# Reading a binder's interface on a putative gamma-glutamylcyclotransferase

The binder covers a mixed surface of helices and loops. Acidic side chains cluster along one stretch, while a neighboring helical stretch offers a lysine, a histidine and some small, largely nonpolar patches. This surface belongs to a putative gamma-glutamylcyclotransferase from Phaeodactylum tricornutum, and the binder is a helical miniprotein of 94 residues. Every structure and binding change described here comes from computation, and none has been observed experimentally.

Target sequence: MPHSLFVYGTLMAPEVVKTLIGRVPPSMPAILKGYIRHPVIGHVFPGLIKCRDDNVCTEGLMYHELDYKEMRVLDWFEDVEYTRTNIEVQLVGDDSLNIETTQVYVWTNPGSDLDVAKSWVYREFRENRLDWYLKNTVKPCRHGLDELNY

Starting binder: HERERERKIEKVEERYLFLRFIVEKILRRFQYRFRRYLREIVSSSNGSDKKKKKKKTKKYEELFESLYSILYEIALKILFYFYIIRLSKVLKSQ

This is the structural model for those sequences.
């Protein structure tokens, strides 16, 4: 059964996704309205929370054609701090008529874990943190999945 | 000799990073379960008891988060210490 997933943080990096599931799924740029991402204090990754202002948007990618095993890997990687939630995104490149129902990882821990005074910036992550994140978090996660024969 | 040493060093580091990932995952799951437990105590209360329990559990939550931060740091320092010991053995044995 194919799945789709809107990603807004470290999973936007193709190196991260490829390390975790072995490939980069097809993607389309997308916008999620009514949600905002912030850095998680003490970490290089963001948390996404619902925002009362529907004019607030979070940009990202919608991956599609994910299979069940790939989704299980991503759930293991995101663990208990996030809940995979049904939402609607607007695909970039068309007007508002191109709305897709998909899923997103929403931060379920206390909001006090988020630095709500800051925005999480993908380019800053990619330029300054990505190599460290791959070595210290993503590859060890893949190693653990391999040890479990998963 | 030098390639073998580099490979052994890389394996020690790889093992350390894997263990650190596992320890961090365990600690975060523990934190999540405790936070959920406190929320369930408040949500199971009625009326005026709910407000009183919310204030009391917030006090416990603050104490827990302080102790958790210390535990997290200590755990990672212990792992790093054992990594350094294992690395030293590889460097001395070659």
């Amino acid at each position: 059964m194919p799945h789709s997933l809107f990603v807004y943080g470290t999973l936007m990096a193709p190196e991260v996704v490829k390390t975790l599931i072995g490939r980069v799924p097809p993607s389309m740029p997308a916008i999620l309205k009514g949600y905002i991402r912030h850095p998680v204090i003490g970490h290089v990754f963001p948390g996404l929370i619902k925002c009362r202002d529907d004019n607030v948007c979070t940009e990202g990618l919608m991956y599609h054609e994910l299979d069940y095993k790939e989704m299980r890997v991503l759930d293991w990687f995101e663990d208990v701090e996030y809940t995979r939630t049904n939402i609607e995104v607007q695909l970039v490149g068309d007007d508002s008529l191109n709305i897709e129902t998909t899923q997103v990882y929403v931060w379920t821990n206390p909001g006090s874990d988020l630095d709500v005074a800051k925005s999480w910036v993908y380019r800053e992550f990619r330029e300054n943190r990505l190599d460290w994140y791959l070595k210290n978090t993503v590859k060890p996660c893949r190693h653990g999945l391999d040890e479990l024969n998963y | 000799h030098e390639r073998e040493r580099e490979r052994k060093i890389e394996k020690v580091e790889e093992r350390y990073l894997f263990l650190r990932f596992i320890v961090e995952k365990i600690l975060r799951r523990f934190q999540y379960r405790f936070r959920r437990y406190l929320r369930e105590i408040v949500s199971s209360s009625n009326g005026s008891d709910k407000k009183k329990k919310k204030k009391k559990t917030k006090k416990y939550e603050e104490l827990f988060e302080s102790l958790y931060s210390i535990l997290y740091e200590i755990a990672l320092k212990i792992l790093f210490y054992f990594y350094i010991i294992r690395l030293s053995k590889v460097l001395k044995s070659q």

The starting design meets the target through its first helix. Each candidate makes one or more substitutions in the running best and is compared with it.

## Candidate 1: R29M

Does the R29M variant show enhanced affinity over the running best?

Prediction: No, it is greatly diminished.

The binder's Arg29, on the first helix, lies against the target's Asp79 and Val80 and forms a salt bridge with Asp79. Methionine is long and flexible but uncharged, and the variant has no reliably modelled binding position. The lost charge pairing is a likely cause. Arg29 stays.

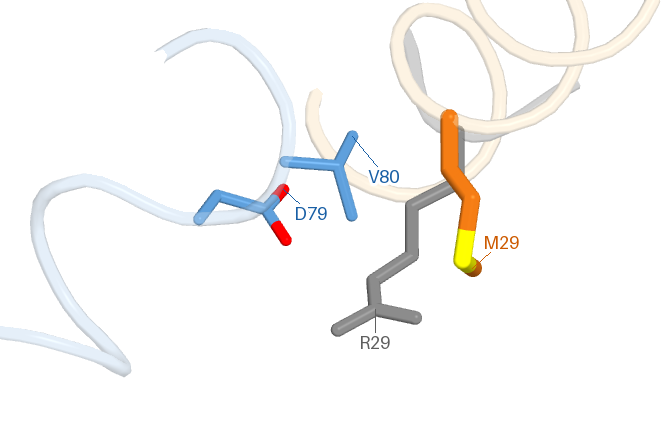
R29M beside the target's Asp79 and Val80, with the old side chain gray, the new one orange and target residues blue. In every panel, a dashed line is a polar contact in that particular model; some don't hold up in repeat predictions, and the text doesn't count them.

## Candidate 2: F18N and R35K

Should we worry that F18N with R35K might harm binding?

Prediction: Yes, binding worsens sharply.

On the binder's first helix, Phe18 rests on the target's His143 and Gly144, while Arg35 touches Pro110 and pairs with Asp113. Asparagine offers less nonpolar surface than phenylalanine, and lysine keeps arginine's charge but changes its reach and hydrogen-bonding geometry. The variant cannot be placed with confidence. Either substitution could be responsible, and neither is kept.

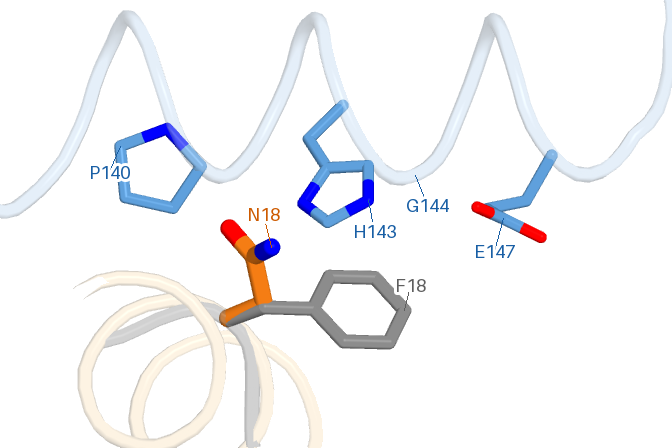
F18N, with the variant overlaid on the earlier design's pose, near the target's Pro140, His143, Gly144 and Glu147.

## Candidate 3: R35A and R39Y

What is the binding outcome of R35A with R39Y?

Prediction: A large reduction.

Alanine at binder position 35 can neither pair with the target's Asp113 nor cover Pro110 as arginine does. One turn along, the binder's Arg39 only grazes Thr108 and Pro110 before becoming tyrosine. No dependable complex emerges. Losing Arg35 is the more obvious suspect, but the pair does not isolate it, and both arginines stay.

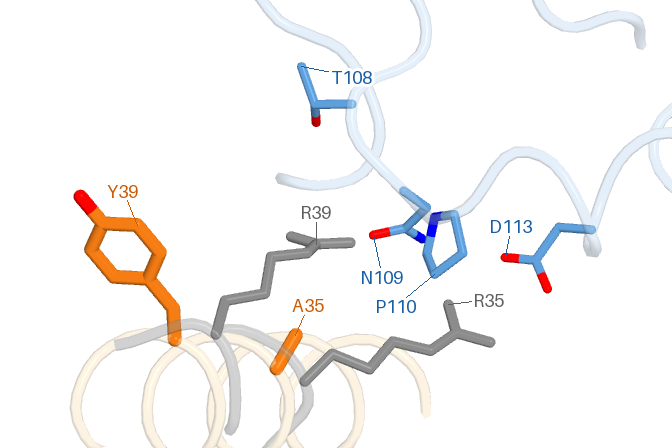
R35A and R39Y, overlaid on the earlier design's pose, near the target's Thr108, Asn109, Pro110 and Asp113.

## Candidate 4: R28W

Is the R28W variant predicted to bind the target more strongly?

Prediction: No, it appears to bind far more weakly.

The binder's Arg28 leans on the target's loop residue Glu81 and forms a salt bridge with it. Tryptophan puts a rigid, neutral ring system there, and the binder's placement becomes uncertain. Lost charge, added bulk or both may explain this. The starting design remains the running best.

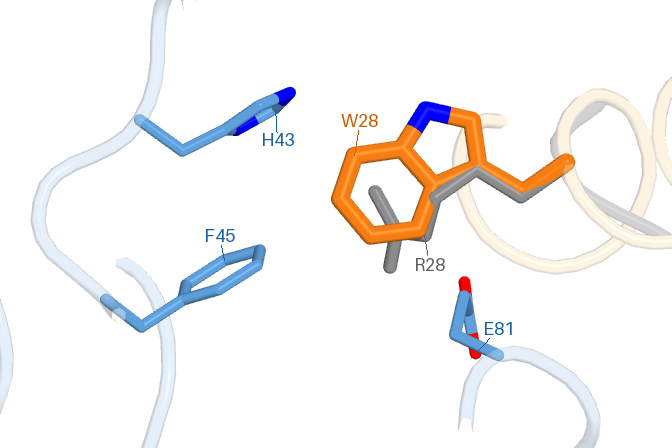
R28W near the target's His43, Phe45 and Glu81.

## Candidate 5: Y32H

Does Y32H enhance affinity over the running best?

Prediction: Yes, affinity is enhanced.

The binder's Tyr32 sits against the target's Val80. Histidine preserves that packing and adds a hydrogen bond to the Val80 backbone. Its smaller ring carries polar atoms closer to the helix, which plausibly suits the exposed backbone of this loop. Y32H is carried forward.

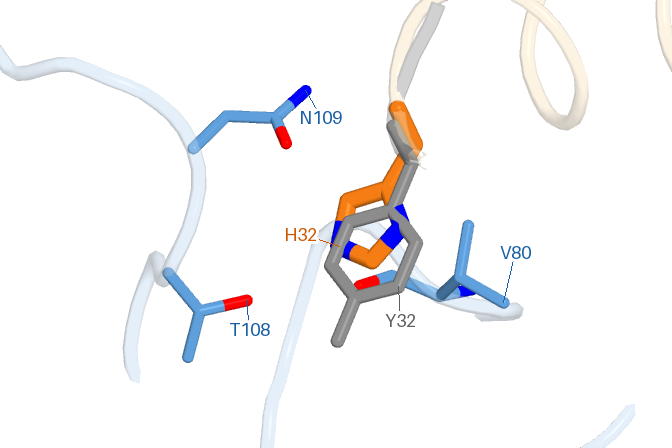
Y32H among the target's Val80, Thr108 and Asn109.

## Candidate 6: L17V

Is there reason to fear that L17V weakens binding?

Prediction: Yes, binding is expected to worsen.

The binder's Leu17 packs against the target's Lys135, whereas the shorter valine meets Asn136. Elsewhere, the binder's Phe18 picks up Pro140 and its Phe21 picks up Thr137, but these contacts do not bring a net gain. Leucine may reach the hydrocarbon part of the lysine better, and it generally favors a helix more than valine does. Leu17 stays.

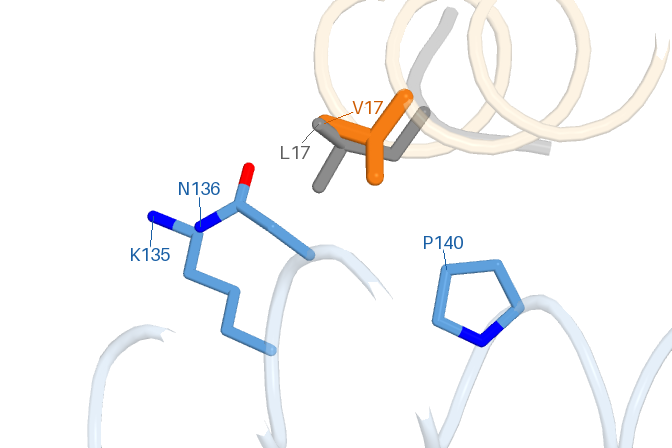
L17V near the target's Lys135, Asn136 and Pro140.

## Candidate 7: F21Y

What does F21Y do to binding?

Prediction: It brings an improvement.

The binder's Phe21 covers the target's Pro140 and Cys141, and tyrosine covers the same residues. An aromatic face is a natural partner for this nonpolar patch. No new hydrogen bond appears for the added hydroxyl, so the contacts leave the gain unexplained. F21Y joins the running best.

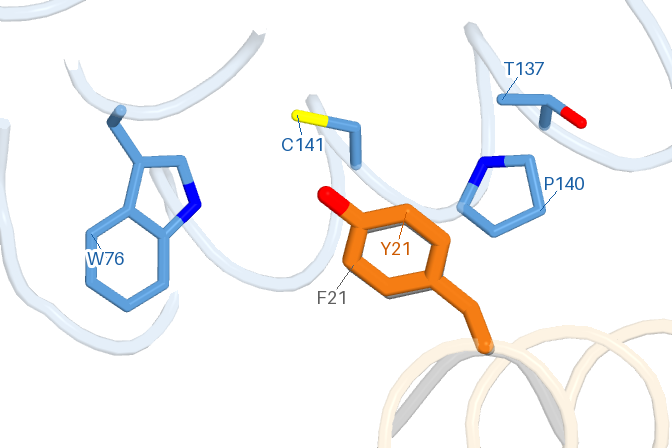
F21Y among the target's Trp76, Thr137, Pro140 and Cys141.

## Candidate 8: E13Y and Y21Q

Is the variant with E13Y and Y21Q predicted to bind more strongly?

Prediction: No, it appears to bind much more weakly.

The binder's Glu13 forms a salt bridge with the target's Lys135, and its Tyr21 lies over Pro140 and Cys141. These substitutions remove both the charge and that aromatic ring, and no trustworthy binding arrangement is found. Their separate effects are unknown, and both are discarded.

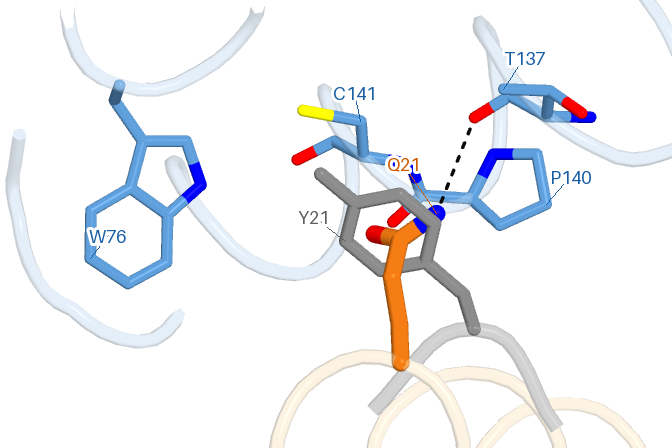
Y21Q near the target's Trp76, Thr137, Pro140 and Cys141.

## Candidate 9: Q31R

Does the Q31R variant show greater affinity than the running best?

Prediction: Yes, affinity increases.

The binder's Gln31, on the first helix, has no lasting contact with the target. Arginine is longer and positively charged, and it forms a salt bridge with the target's Asp113, already the partner of the binder's Arg35. This added pairing probably accounts for the gain. Q31R is kept.

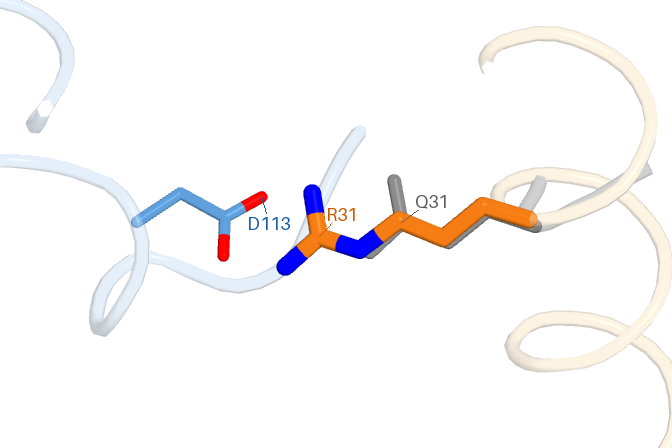
Q31R beside the target's Asp113.

## Candidate 10: F18L and I22L

Should we be concerned about binding with F18L and I22L?

Prediction: No, together they should enhance it.

At binder position 18, leucine retains phenylalanine's contact with the target's His143 but gives up Gly144. At position 22, neither isoleucine nor leucine steadily touches the target. A better fit at 18 or a more stable helix could help, but the contacts do not explain the gain, and neither substitution can be credited alone. Both are carried forward.

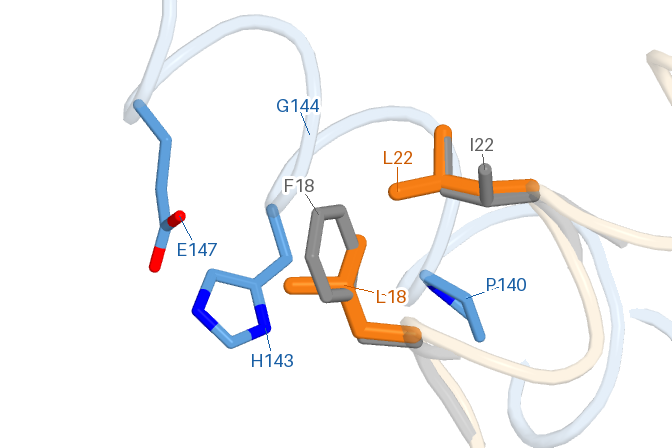
F18L and I22L, shown with the target's Pro140, His143, Gly144 and Glu147.

## Candidate 11: K53A and K54E

What is the binding outcome of K53A with K54E?

Prediction: No meaningful shift.

Both lysines belong to the binder's second helix, and neither they nor their replacements hold a contact with the target. Removing one charge and reversing another probably matters little away from the interface. The running best is unchanged.

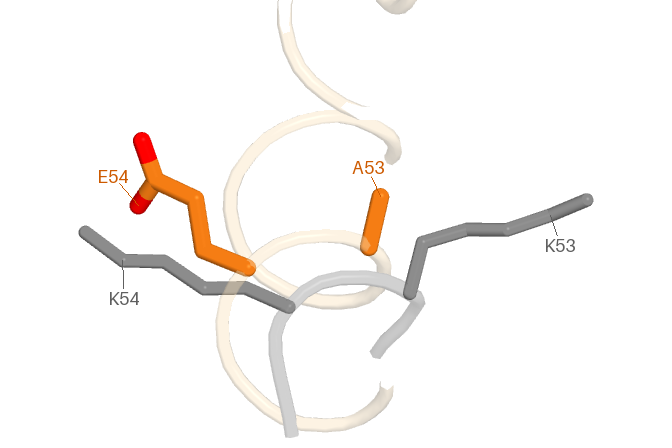
K53A and K54E, with no target residue near enough to be drawn.

## Candidate 12: K51E

Is the K51E variant predicted to bind the target more tightly?

Prediction: No, it appears comparable.

Binder position 51 is also on the second helix and has no steady target partner as lysine or glutamate. The charge reversal therefore has no interface pairing to break. It is not adopted.

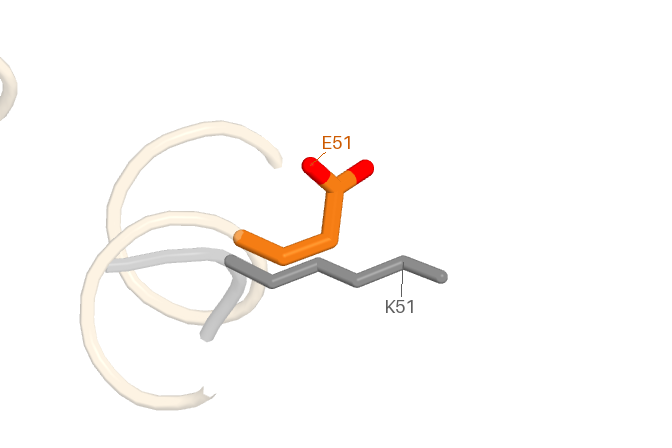
K51E, with no target residue close enough to show.

## Candidate 13: E14D

Does E14D enhance affinity over the running best?

Prediction: No, affinity is about the same.

The binder's Glu14, on the first helix, only brushes the target's His143. Aspartate keeps the negative charge on a shorter side chain and makes equally slight contact, suggesting that little depends on reach here. Glu14 stays.

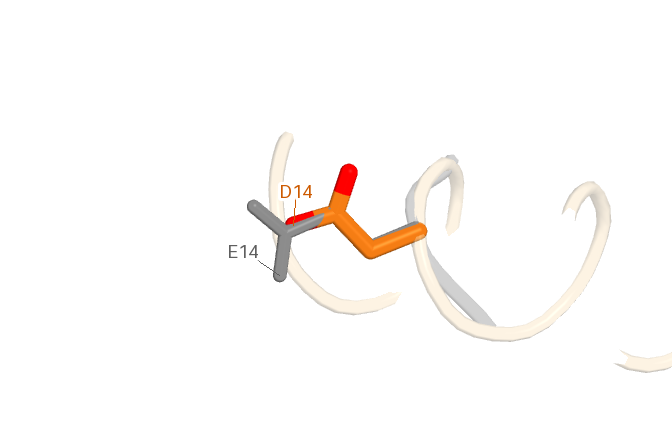
E14D, with no target residue within drawing range.

## Candidate 14: S69Q

Should we worry that S69Q might disrupt binding?

Prediction: No, it seems to leave binding alone.

Neither serine nor glutamine at position 69, on the binder's second helix, engages the target consistently. A salt bridge appears elsewhere, between the binder's Arg15 and the target's Glu147, without an overall benefit. The substitution is not kept.

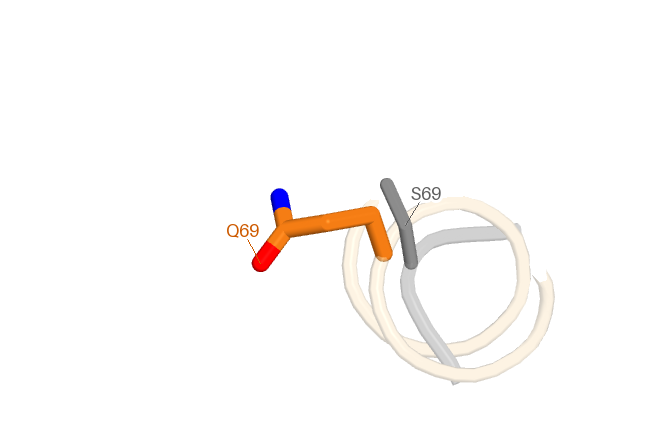
S69Q, with no target residue near enough to appear.

## Candidate 15: L67K

What happens to binding with L67K?

Prediction: It shows no appreciable change.

This substitution swaps a nonpolar side chain for a charged one on the binder's second helix. Neither maintains contact with the target, which likely explains the lack of effect. Leu67 stays.

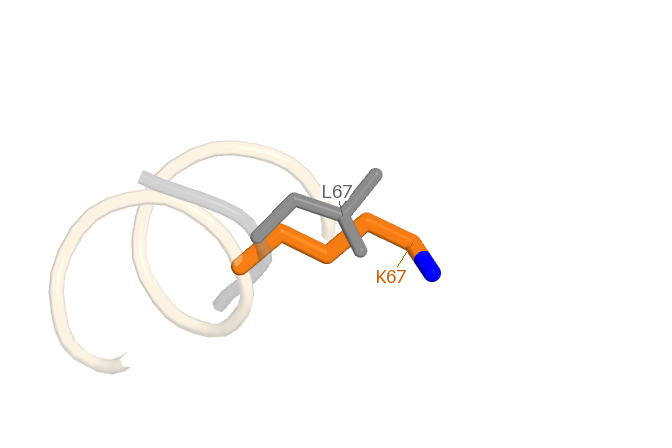
L67K, with no target residue close enough to be drawn.

## The resulting design

The overall best is candidate 10, which combines F18L, F21Y, I22L, Q31R and Y32H. It is predicted to bind far better than the start, with a confidently modelled interface.

Final binder: HERERERKIEKVEERYLLLRYLVEKILRRFRHRFRRYLREIVSSSNGSDKKKKKKKTKKYEELFESLYSILYEIALKILFYFYIIRLSKVLKSQ

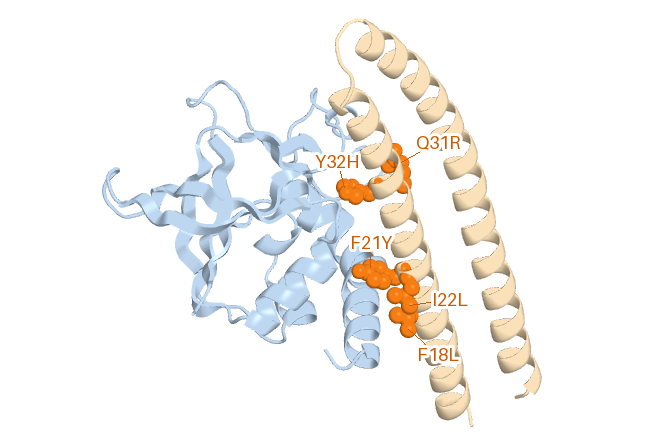
The whole final complex, with the target pale blue, the binder pale orange and side chains that differ from the start as orange spheres.

## What this target wants from a binder

The predictions favor a helix with long, positively charged side chains facing the target's acidic residues. The binder's Lys25 and Arg29 pair with Asp79, Arg28 with Glu81, and Arg31 and Arg35 with Asp113. Lys25, which was never varied, also packs against the target's Trp76 and hydrogen-bonds to its backbone. At binder position 32, a compact polar ring is favored: in the final model, histidine rests on the target's Val80 and Thr108 and hydrogen-bonds to Asn109.

Earlier along the helix, the favored binder places Tyr21 over the target's Thr137, Pro140 and Cys141, Leu18 against His143, and Leu17 against Lys135, which also pairs with the binder's Glu13. The case for Leu18 holds only together with Leu22.

The predictions argue against methionine at binder position 29, tryptophan at 28 and valine at 17. Replacing Glu13, Tyr21 or Arg35, or putting asparagine at 18, also looks risky, though that evidence comes only from paired substitutions. The changes tried on the second helix and at position 14 offer no predicted advantage.